Mutations in a nanobody directed at a Nitrospira PilZ domain-containing protein

The target was a PilZ domain-containing protein from Nitrospira.

Target sequence: MGHASKFVIRTYHRIPVRCALYYMGGEFLGKGTVMNLSRNGFRVLGDHQVVPGMQLVVRLSLPDKDEPVEIQRVVVRWVRGLLFGAKVVTMSPEGEDRIGNFLSSRLRAYCAST

Starting nanobody, numbered sequentially along the chain: ELQLVESGGGLVQAGGSLTVSCAASGDTSSILIMGWSRQAPGKERELVAEIYIDGNKFYADTVKGRFTISRDNAKNTLYLQMNSLKPEDTAMYYCAAYIVEGGVLRKHWGQGTQVTVSG

Predicted starting complex, target first:
Amino acid sequence: MGHASKFVIRTYHRIPVRCALYYMGGEFLGKGTVMNLSRNGFRVLGDHQVVPGMQLVVRLSLPDKDEPVEIQRVVVRWVRGLLFGAKVVTMSPEGEDRIGNFLSSRLRAYCAST
Amino acid sequence: ELQLVESGGGLVQAGGSLTVSCAASGDTSSILIMGWSRQAPGKERELVAEIYIDGNKFYADTVKGRFTISRDNAKNTLYLQMNSLKPEDTAMYYCAAYIVEGGVLRKHWGQGTQVTVSG
Repeated sequence: MGHASKFVIRTYHRIPVRCALYYMGGEFLGKGTVMNLSRNGFRVLGDHQVVPGMQLVVRLSLPDKDEPVEIQRVVVRWVRGLLFGAKVVTMSPEGEDRIGNFLSSRLRAYCAST
Repeated sequence: ELQLVESGGGLVQAGGSLTVSCAASGDTSSILIMGWSRQAPGKERELVAEIYIDGNKFYADTVKGRFTISRDNAKNTLYLQMNSLKPEDTAMYYCAAYIVEGGVLRKHWGQGTQVTVSG
């Protein structure tokens, strides 16, 4: 039986993207660009300084529709200037589906081009 | 407590214009996003437009090019200018404000103002 091996991407592999993002921590609104994305984390080049351990609410823009994906809680894992990495802590099943569909779509486009 | 009071609704002819307003009072310093949603009878509430405190805006596809959201930060007042109104724009229009509380984004609603488009 043939397996769909060209679709085997671990859920934690980061895919390069350029998606707009807002991140919010209490009294600030930061804006940035997601540089890579996986089901459980992402890298952001932002316009507002953050620190490791900081918890944020995120609104991520995806091209499938104008309504942003809300990620109810992420934690900042590392910071290099205005670049930071974040891990998803809490996200609705709907948000998980939208991100999953987006990542799968980019994988299928890659496979079709090869 | 944060309070949101909508006003400016009414009856308008198709093709006409109307501006609705939302006055925010109380603890407004933590508001990061304000917006308008609408609910027609028998339908679910739907997002119409949002404005972030940095001035960036979102519009539902059904209203793009016809509606303009704006905010006067000095007056803590949100506006929705509605042009080229259609009967399908008839709905109760609700103001919302979004605050991060306890690590989550919370939505606070006003009581709504009715917009009715005839003809």

All structures and changes in binding described here were computed, not measured.

Step 1. The mutations D54M and Y59N rendered the binder far less sticky toward the target in the prediction. In CDR2, D54 had hydrogen-bonded to target Y22 and rested against both that ring and target L29, whereas binder Y59 had only grazed target D66. The variant could not be placed reliably on the target. Methionine cannot replace a carboxylate's hydrogen bonding, a plausible cause, although the two mutations were not separated. The starting sequence remained the working design.

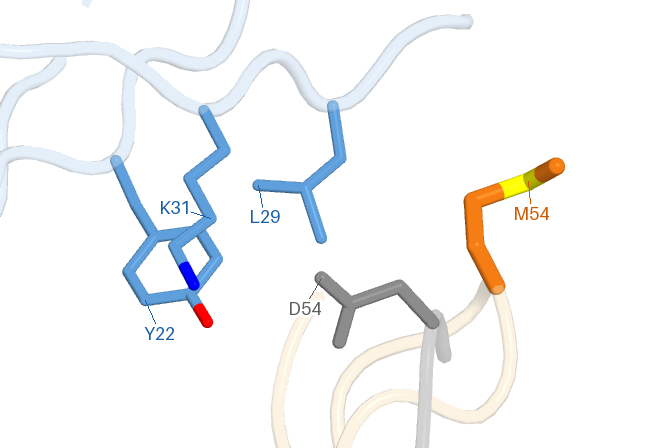
D54M beside target Y22, L29 and K31, with the old side chain in gray, the new one in orange and target residues in blue. Here and below, any dashes link polar atoms that lie close in one sampled model; the description keeps to bonds found in a majority of the models.

Step 2. For N56E, the predicted call was a large reduction in binding. N56, also in CDR2, had lain against target Y22 and hydrogen-bonded to it, and no dependable complex emerged with glutamate. The longer, charged side chain probably suited this spot less well than a short neutral amide, particularly with binder D54 already bringing a negative charge to the same tyrosine. The mutation was dropped.

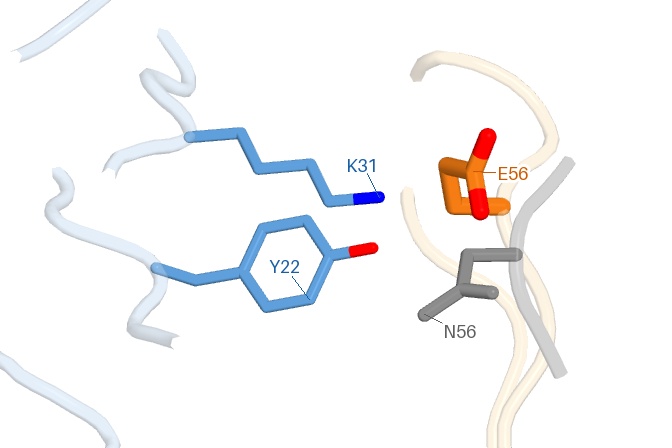
N56E shown with target Y22 and K31.

Step 3. Under Y52W and G103W, modelled binding was far worse. Y52 in CDR2 had nestled against target Y22 and L29 while hydrogen-bonding to target R59, and G103 in CDR3 had brushed target V57 and Q72. The variant had no well-defined binding mode. Tryptophan lacks the tyrosine hydroxyl and might have crowded either position, so the loss could not be assigned to one mutation. Neither was kept.

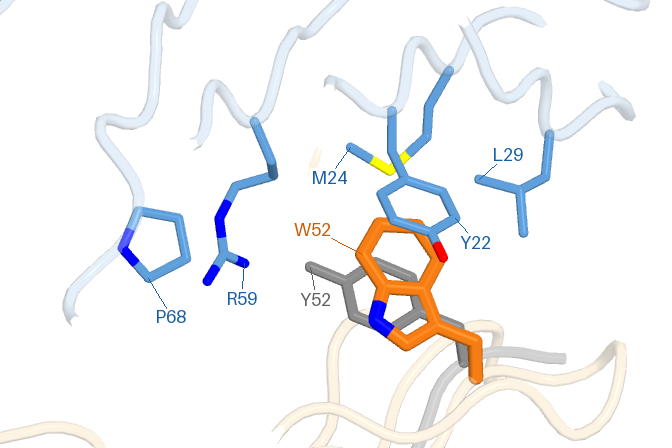
Y52W among target Y22, M24, L29, R59 and P68.

Step 4. With Y52Q and G103A, the binder was expected to bind far less tightly. These smaller replacements at the same positions also left its placement uncertain. Glutamine can form hydrogen bonds but offers no aromatic face to target Y22 and L29, which may explain the loss. Alanine added only a methyl group, though that can disturb a loop that depends on glycine's flexibility. The working design was unchanged.

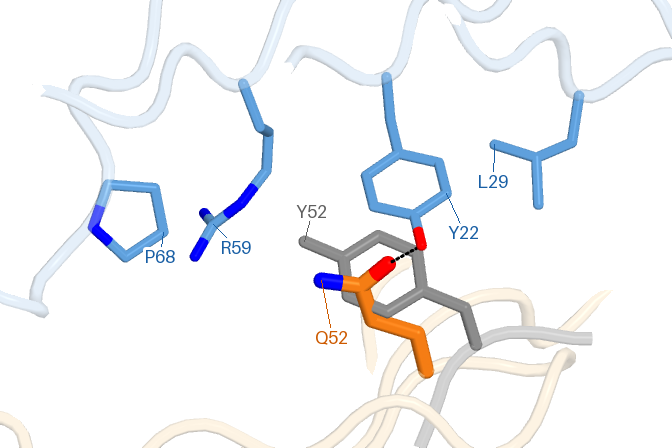
Y52Q with target Y22, L29, R59 and P68.

Step 5. V104R left the binder's predicted stickiness toward the target about the same. In CDR3, valine had made only glancing contact with target V57, and the arginine lay near the positive charge of target R73. The position appeared peripheral, with little packing to lose and perhaps enough solvent exposure to soften the repulsion. The mutation was not adopted at this step.

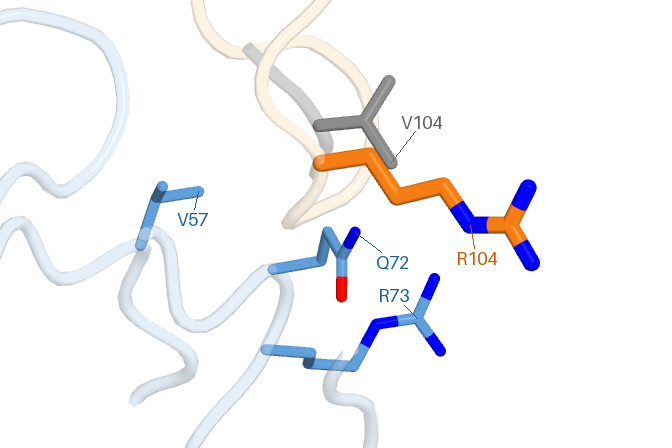
V104R near target V57, Q72 and R73.

Step 6. For Y52V, the prediction was sharply reduced binding. Valine removed both the ring that had met target Y22 and L29 and the hydroxyl suited to bonding with target R59, and no convincing complex was obtained. Made alone, this mutation showed that replacing Y52 could be enough to undo the modelled interface. A short hydrophobic side chain presumably could not span these target residues. Tyrosine was retained.

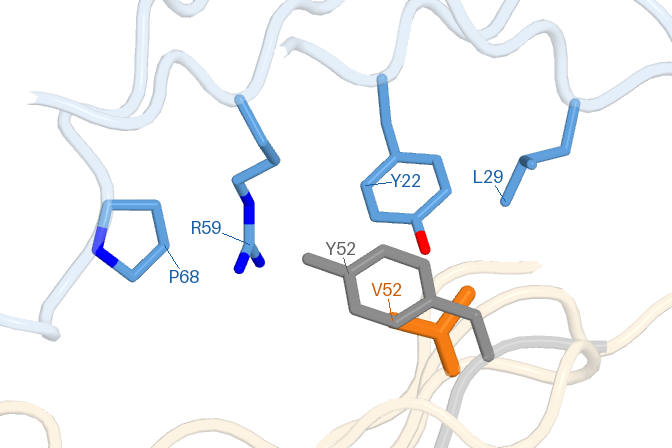
Y52V beside target Y22, L29, R59 and P68.

Step 7. Under I33P and L105E, computed binding was much worse. I33 in CDR1 had lightly touched target M24 and R59, and L105 in CDR3 had leaned on target E70. The variant's own contacts could not be established. Glutamate may have been repelled by target E70, while proline may have distorted the backbone at the end of CDR1. Either could have been responsible, and both were discarded.

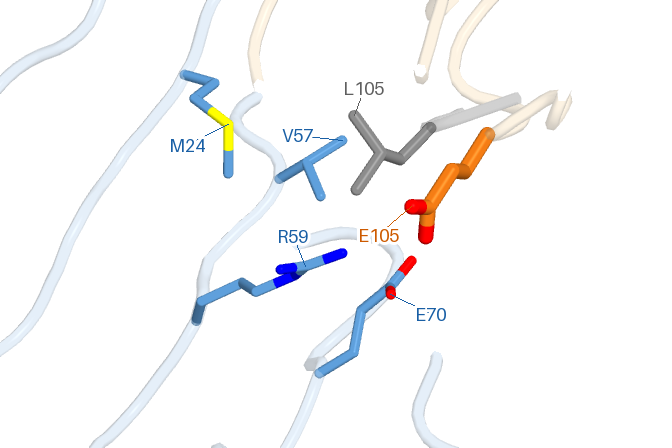
L105E, with the variant laid onto the earlier design's pose, near target M24, V57, R59 and E70.

Step 8. With V104R and R106V, both in CDR3, the binder was expected to bind more tightly. Where V104 had skimmed target V57, R104 skimmed target V57, Q72 and R73, and position 106 had no lasting target contact before or after. New packing appeared elsewhere, between binder L32 and target E27, and between binder V100 and L105 and target M24. Because V104R alone had been neutral, R106V seemed to make the difference in this pairing, perhaps by altering how the loop sat. Both mutations entered the working design.

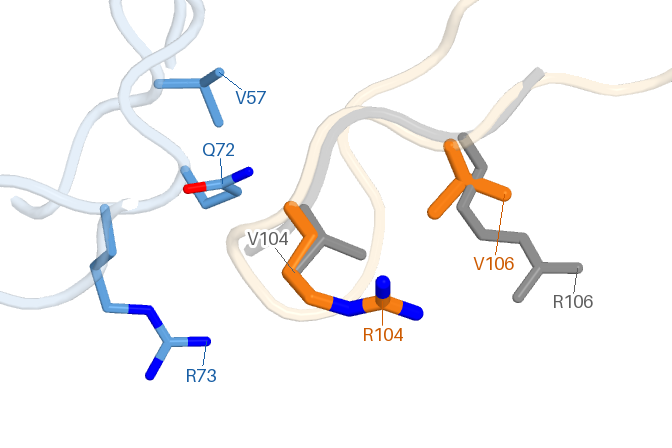
V104R and R106V with target V57, Q72 and R73.

Step 9. Y98D and L105Y were predicted to make the binder far less sticky. In the working design's CDR3, Y98 had only just reached target R59, while L105 had sat against target M24 and V57. No reliable bound arrangement was found for the variant. Tyrosine may have been too large for the hydrophobic patch that held leucine, or losing the ring at position 98 may have unsettled the loop. Offering an acid to target R59 did not rescue the pair, which was rejected.

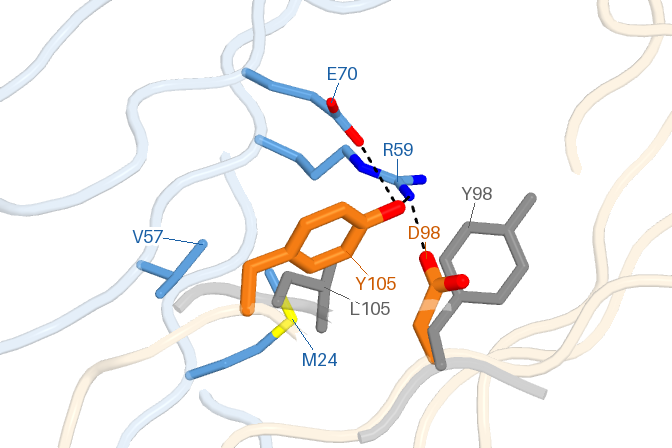
L105Y and Y98D with target M24, V57, R59 and E70.

Step 10. For R104Y and V106R, the predicted call was essentially no change in binding. Y104 lay against target Q72 and R73, which arginine had merely brushed, and the restored R106 again formed no persistent contact. Valine at 106 was therefore dispensable when position 104 was tyrosine. The closer packing may have offset the reversion, although the two effects were not separated. The working design kept R104 and V106.

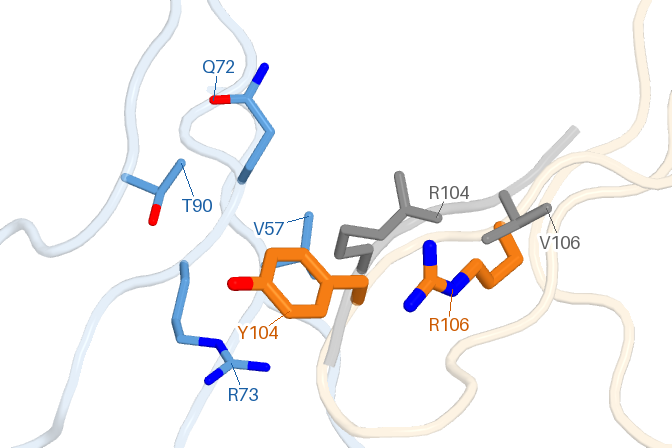
R104Y and V106R near target V57, Q72, R73 and T90.

Step 11. Under S30H and D54Y, predicted binding was far worse. S30 in CDR1 had hydrogen-bonded to target E27, and D54 had bonded to target Y22 while contacting target L29. The variant could not be positioned with confidence. Both mutations put rings in place of small polar groups, probably disrupting closely fitted hydrogen bonds. As in step 1, a loss accompanied the replacement of D54, but a second mutation again obscured its share. Neither was carried forward.

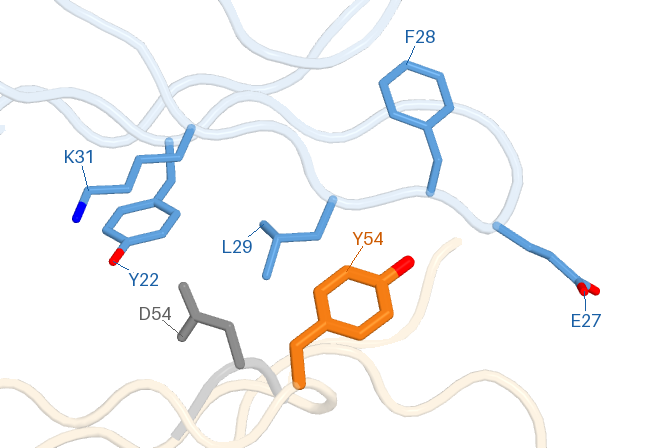
D54Y among target Y22, E27, F28, L29 and K31.

Step 12. With I53R and E101R, tighter binding was expected. In CDR2, I53 had rested on target L29, whereas R53 hydrogen-bonded to the backbone of target E27. Arginine's length and donor groups suit an exposed loop carbonyl, and this bond may have outweighed the loss of packing, which included that of binder L32 on target F28. Position 101 in CDR3 made no stable target contact with either side chain, but its charge reversal could have contributed indirectly. Both mutations joined the working design.

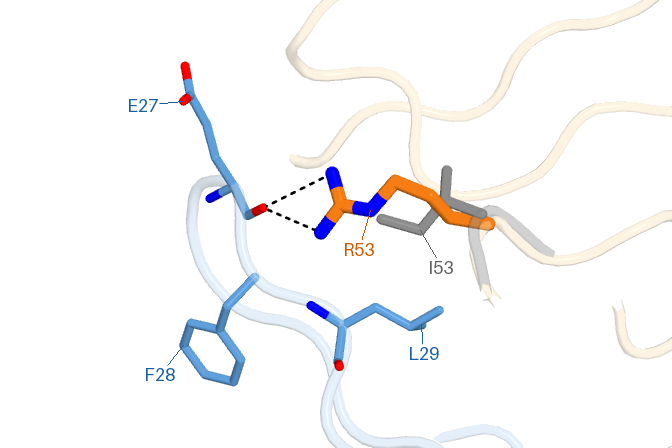
I53R beside target E27, F28 and L29.

Step 13. K57A rendered the modelled binder stickier toward the target. Neither lysine nor alanine at this CDR2 position engaged the target consistently, so direct contacts did not explain the gain. Elsewhere, binder framework residue L47 came to rest on target E67, binder Y52 exchanged its hydrogen bond to target R59 for packing, and binder S30 stopped packing against target E27. These shifts suggested a small change in how the nanobody was seated. K57A was added to the working design.

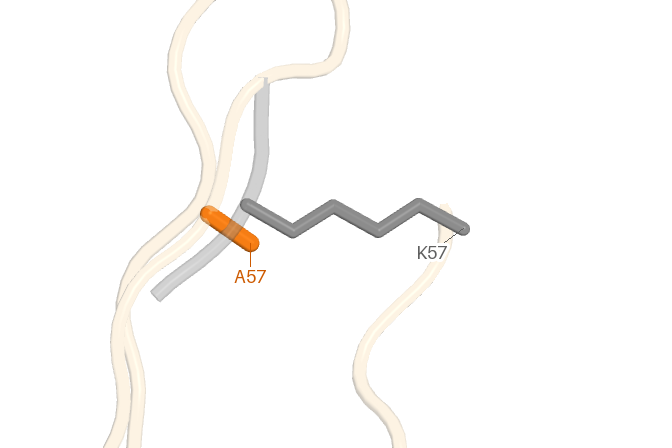
K57A, with no target residue close enough to be drawn.

Step 14. For Y52L and V100N, the computed result was greatly reduced binding. Y52 had been pressed against target Y22, L29 and R59, and V100 in CDR3 against target M24 and G26. The variant yielded no trustworthy complex. Leucine preserved hydrophobicity at position 52 but not the flat ring, while asparagine brought a polar amide to a largely nonpolar contact. Either could have been costly, and both were set aside.

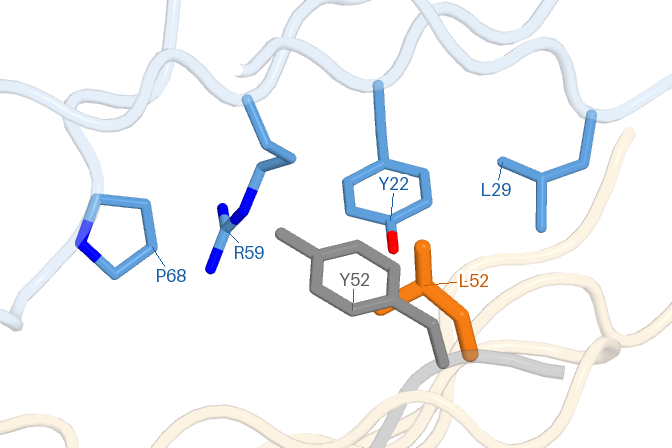
Y52L with target Y22, L29, R59 and P68.

Step 15. Under Y52V and R53L, binding was predicted to be far worse. The pair removed the ring that lay on target Y22, L29 and R59, along with the arginine that bonded to the backbone of target E27, and left no clear binding mode. Y52V alone had caused a large loss in step 6 and probably sufficed here, so little could be inferred about R53L. The working design stayed as it was.

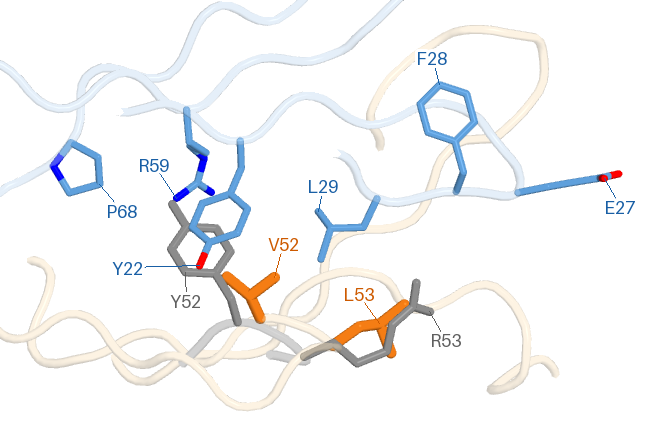
Y52V and R53L among target Y22, E27, F28, L29, R59 and P68.

Step 16. With Y98F and G103R, the binder was expected to bind about as tightly as before. F98 grazed target R59 just as tyrosine had, suggesting that the hydroxyl mattered little. G103 had lightly touched target V57 and Q72, whereas R103 lay against target Q55 and approached the like charge of target R73. The added packing and the repulsion may have cancelled. Neither CDR3 mutation was adopted.

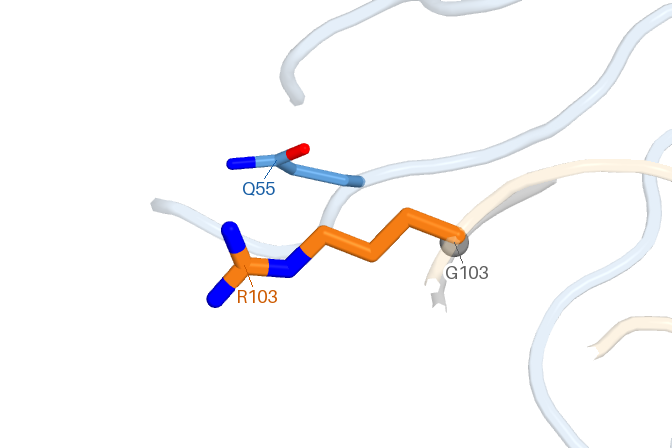
G103R beside target Q55.

Step 17. L32A and R104V made the binder less sticky in the prediction. In CDR1, L32 had spanned target M24 and E27, but alanine reached only M24. R104 had been close to the like-charged target R73, and valine made no sustained contact. Since relieving that repulsion seemed unlikely to hurt, the shortened side chain at 32 was the more plausible cause, though it was not tested alone. Both mutations were rejected.

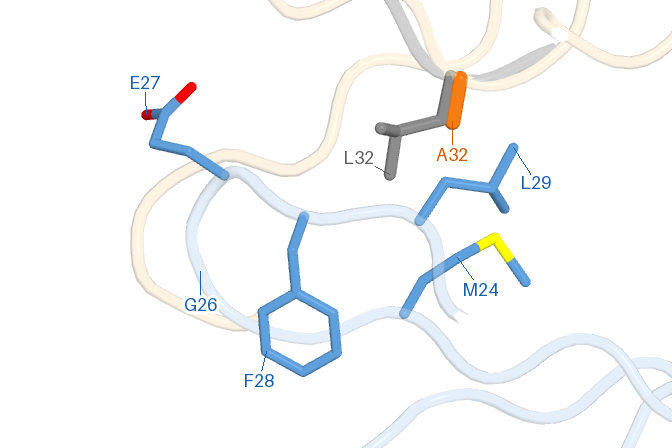
L32A with target M24, G26, E27, F28 and L29.

The best design overall was the one reached in step 13, carrying I53R, K57A, E101R, V104R and R106V. It was predicted to bind far better than the starting nanobody, and its interface was modelled with confidence.

Final sequence: ELQLVESGGGLVQAGGSLTVSCAASGDTSSILIMGWSRQAPGKERELVAEIYRDGNAFYADTVKGRFTISRDNAKNTLYLQMNSLKPEDTAMYYCAAYIVRGGRLVKHWGQGTQVTVSG

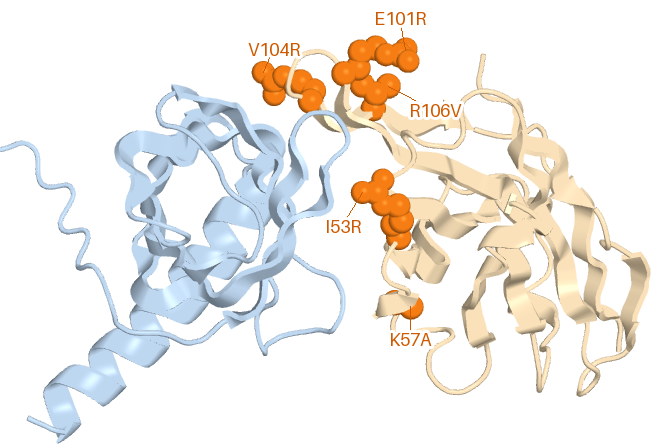
The whole final complex, with the target in pale blue, the binder in pale orange and side chains that differ from the start as orange spheres.

The predictions favored a binder whose CDR2 fitted closely around target Y22, L29 and R59. Tyrosine at binder position 52 and asparagine at 56 had the clearest support, since a single mutation at either caused a large loss. Aspartate at 54, which also bonded to target Y22, was supported only by paired mutations. Arginine at 53 and serine at 30 supplied hydrogen bonds to target E27. Binder E50 and K64 formed salt bridges with target R59 and D66, respectively, and binder F58 covered target D66, E67 and P68, although these positions were never varied.

Around target M24 and V57, the predictions favored aliphatic side chains, namely binder L32, I33, V100 and L105. Position 98 tolerated either tyrosine or phenylalanine, and positions 103 and 104 accepted arginine despite the nearby target R73. Smaller neutral residues outside the contact surface also appeared useful, with alanine at 57 helping on its own and valine at 106 helping alongside R104. The predictions argued against replacing Y52 or placing glutamate at 56. With less certainty, because the mutations came in pairs, they also disfavored bulky residues at 30 and 54, proline at 33, aspartate at 98, and shortening the aliphatic contacts or making them polar.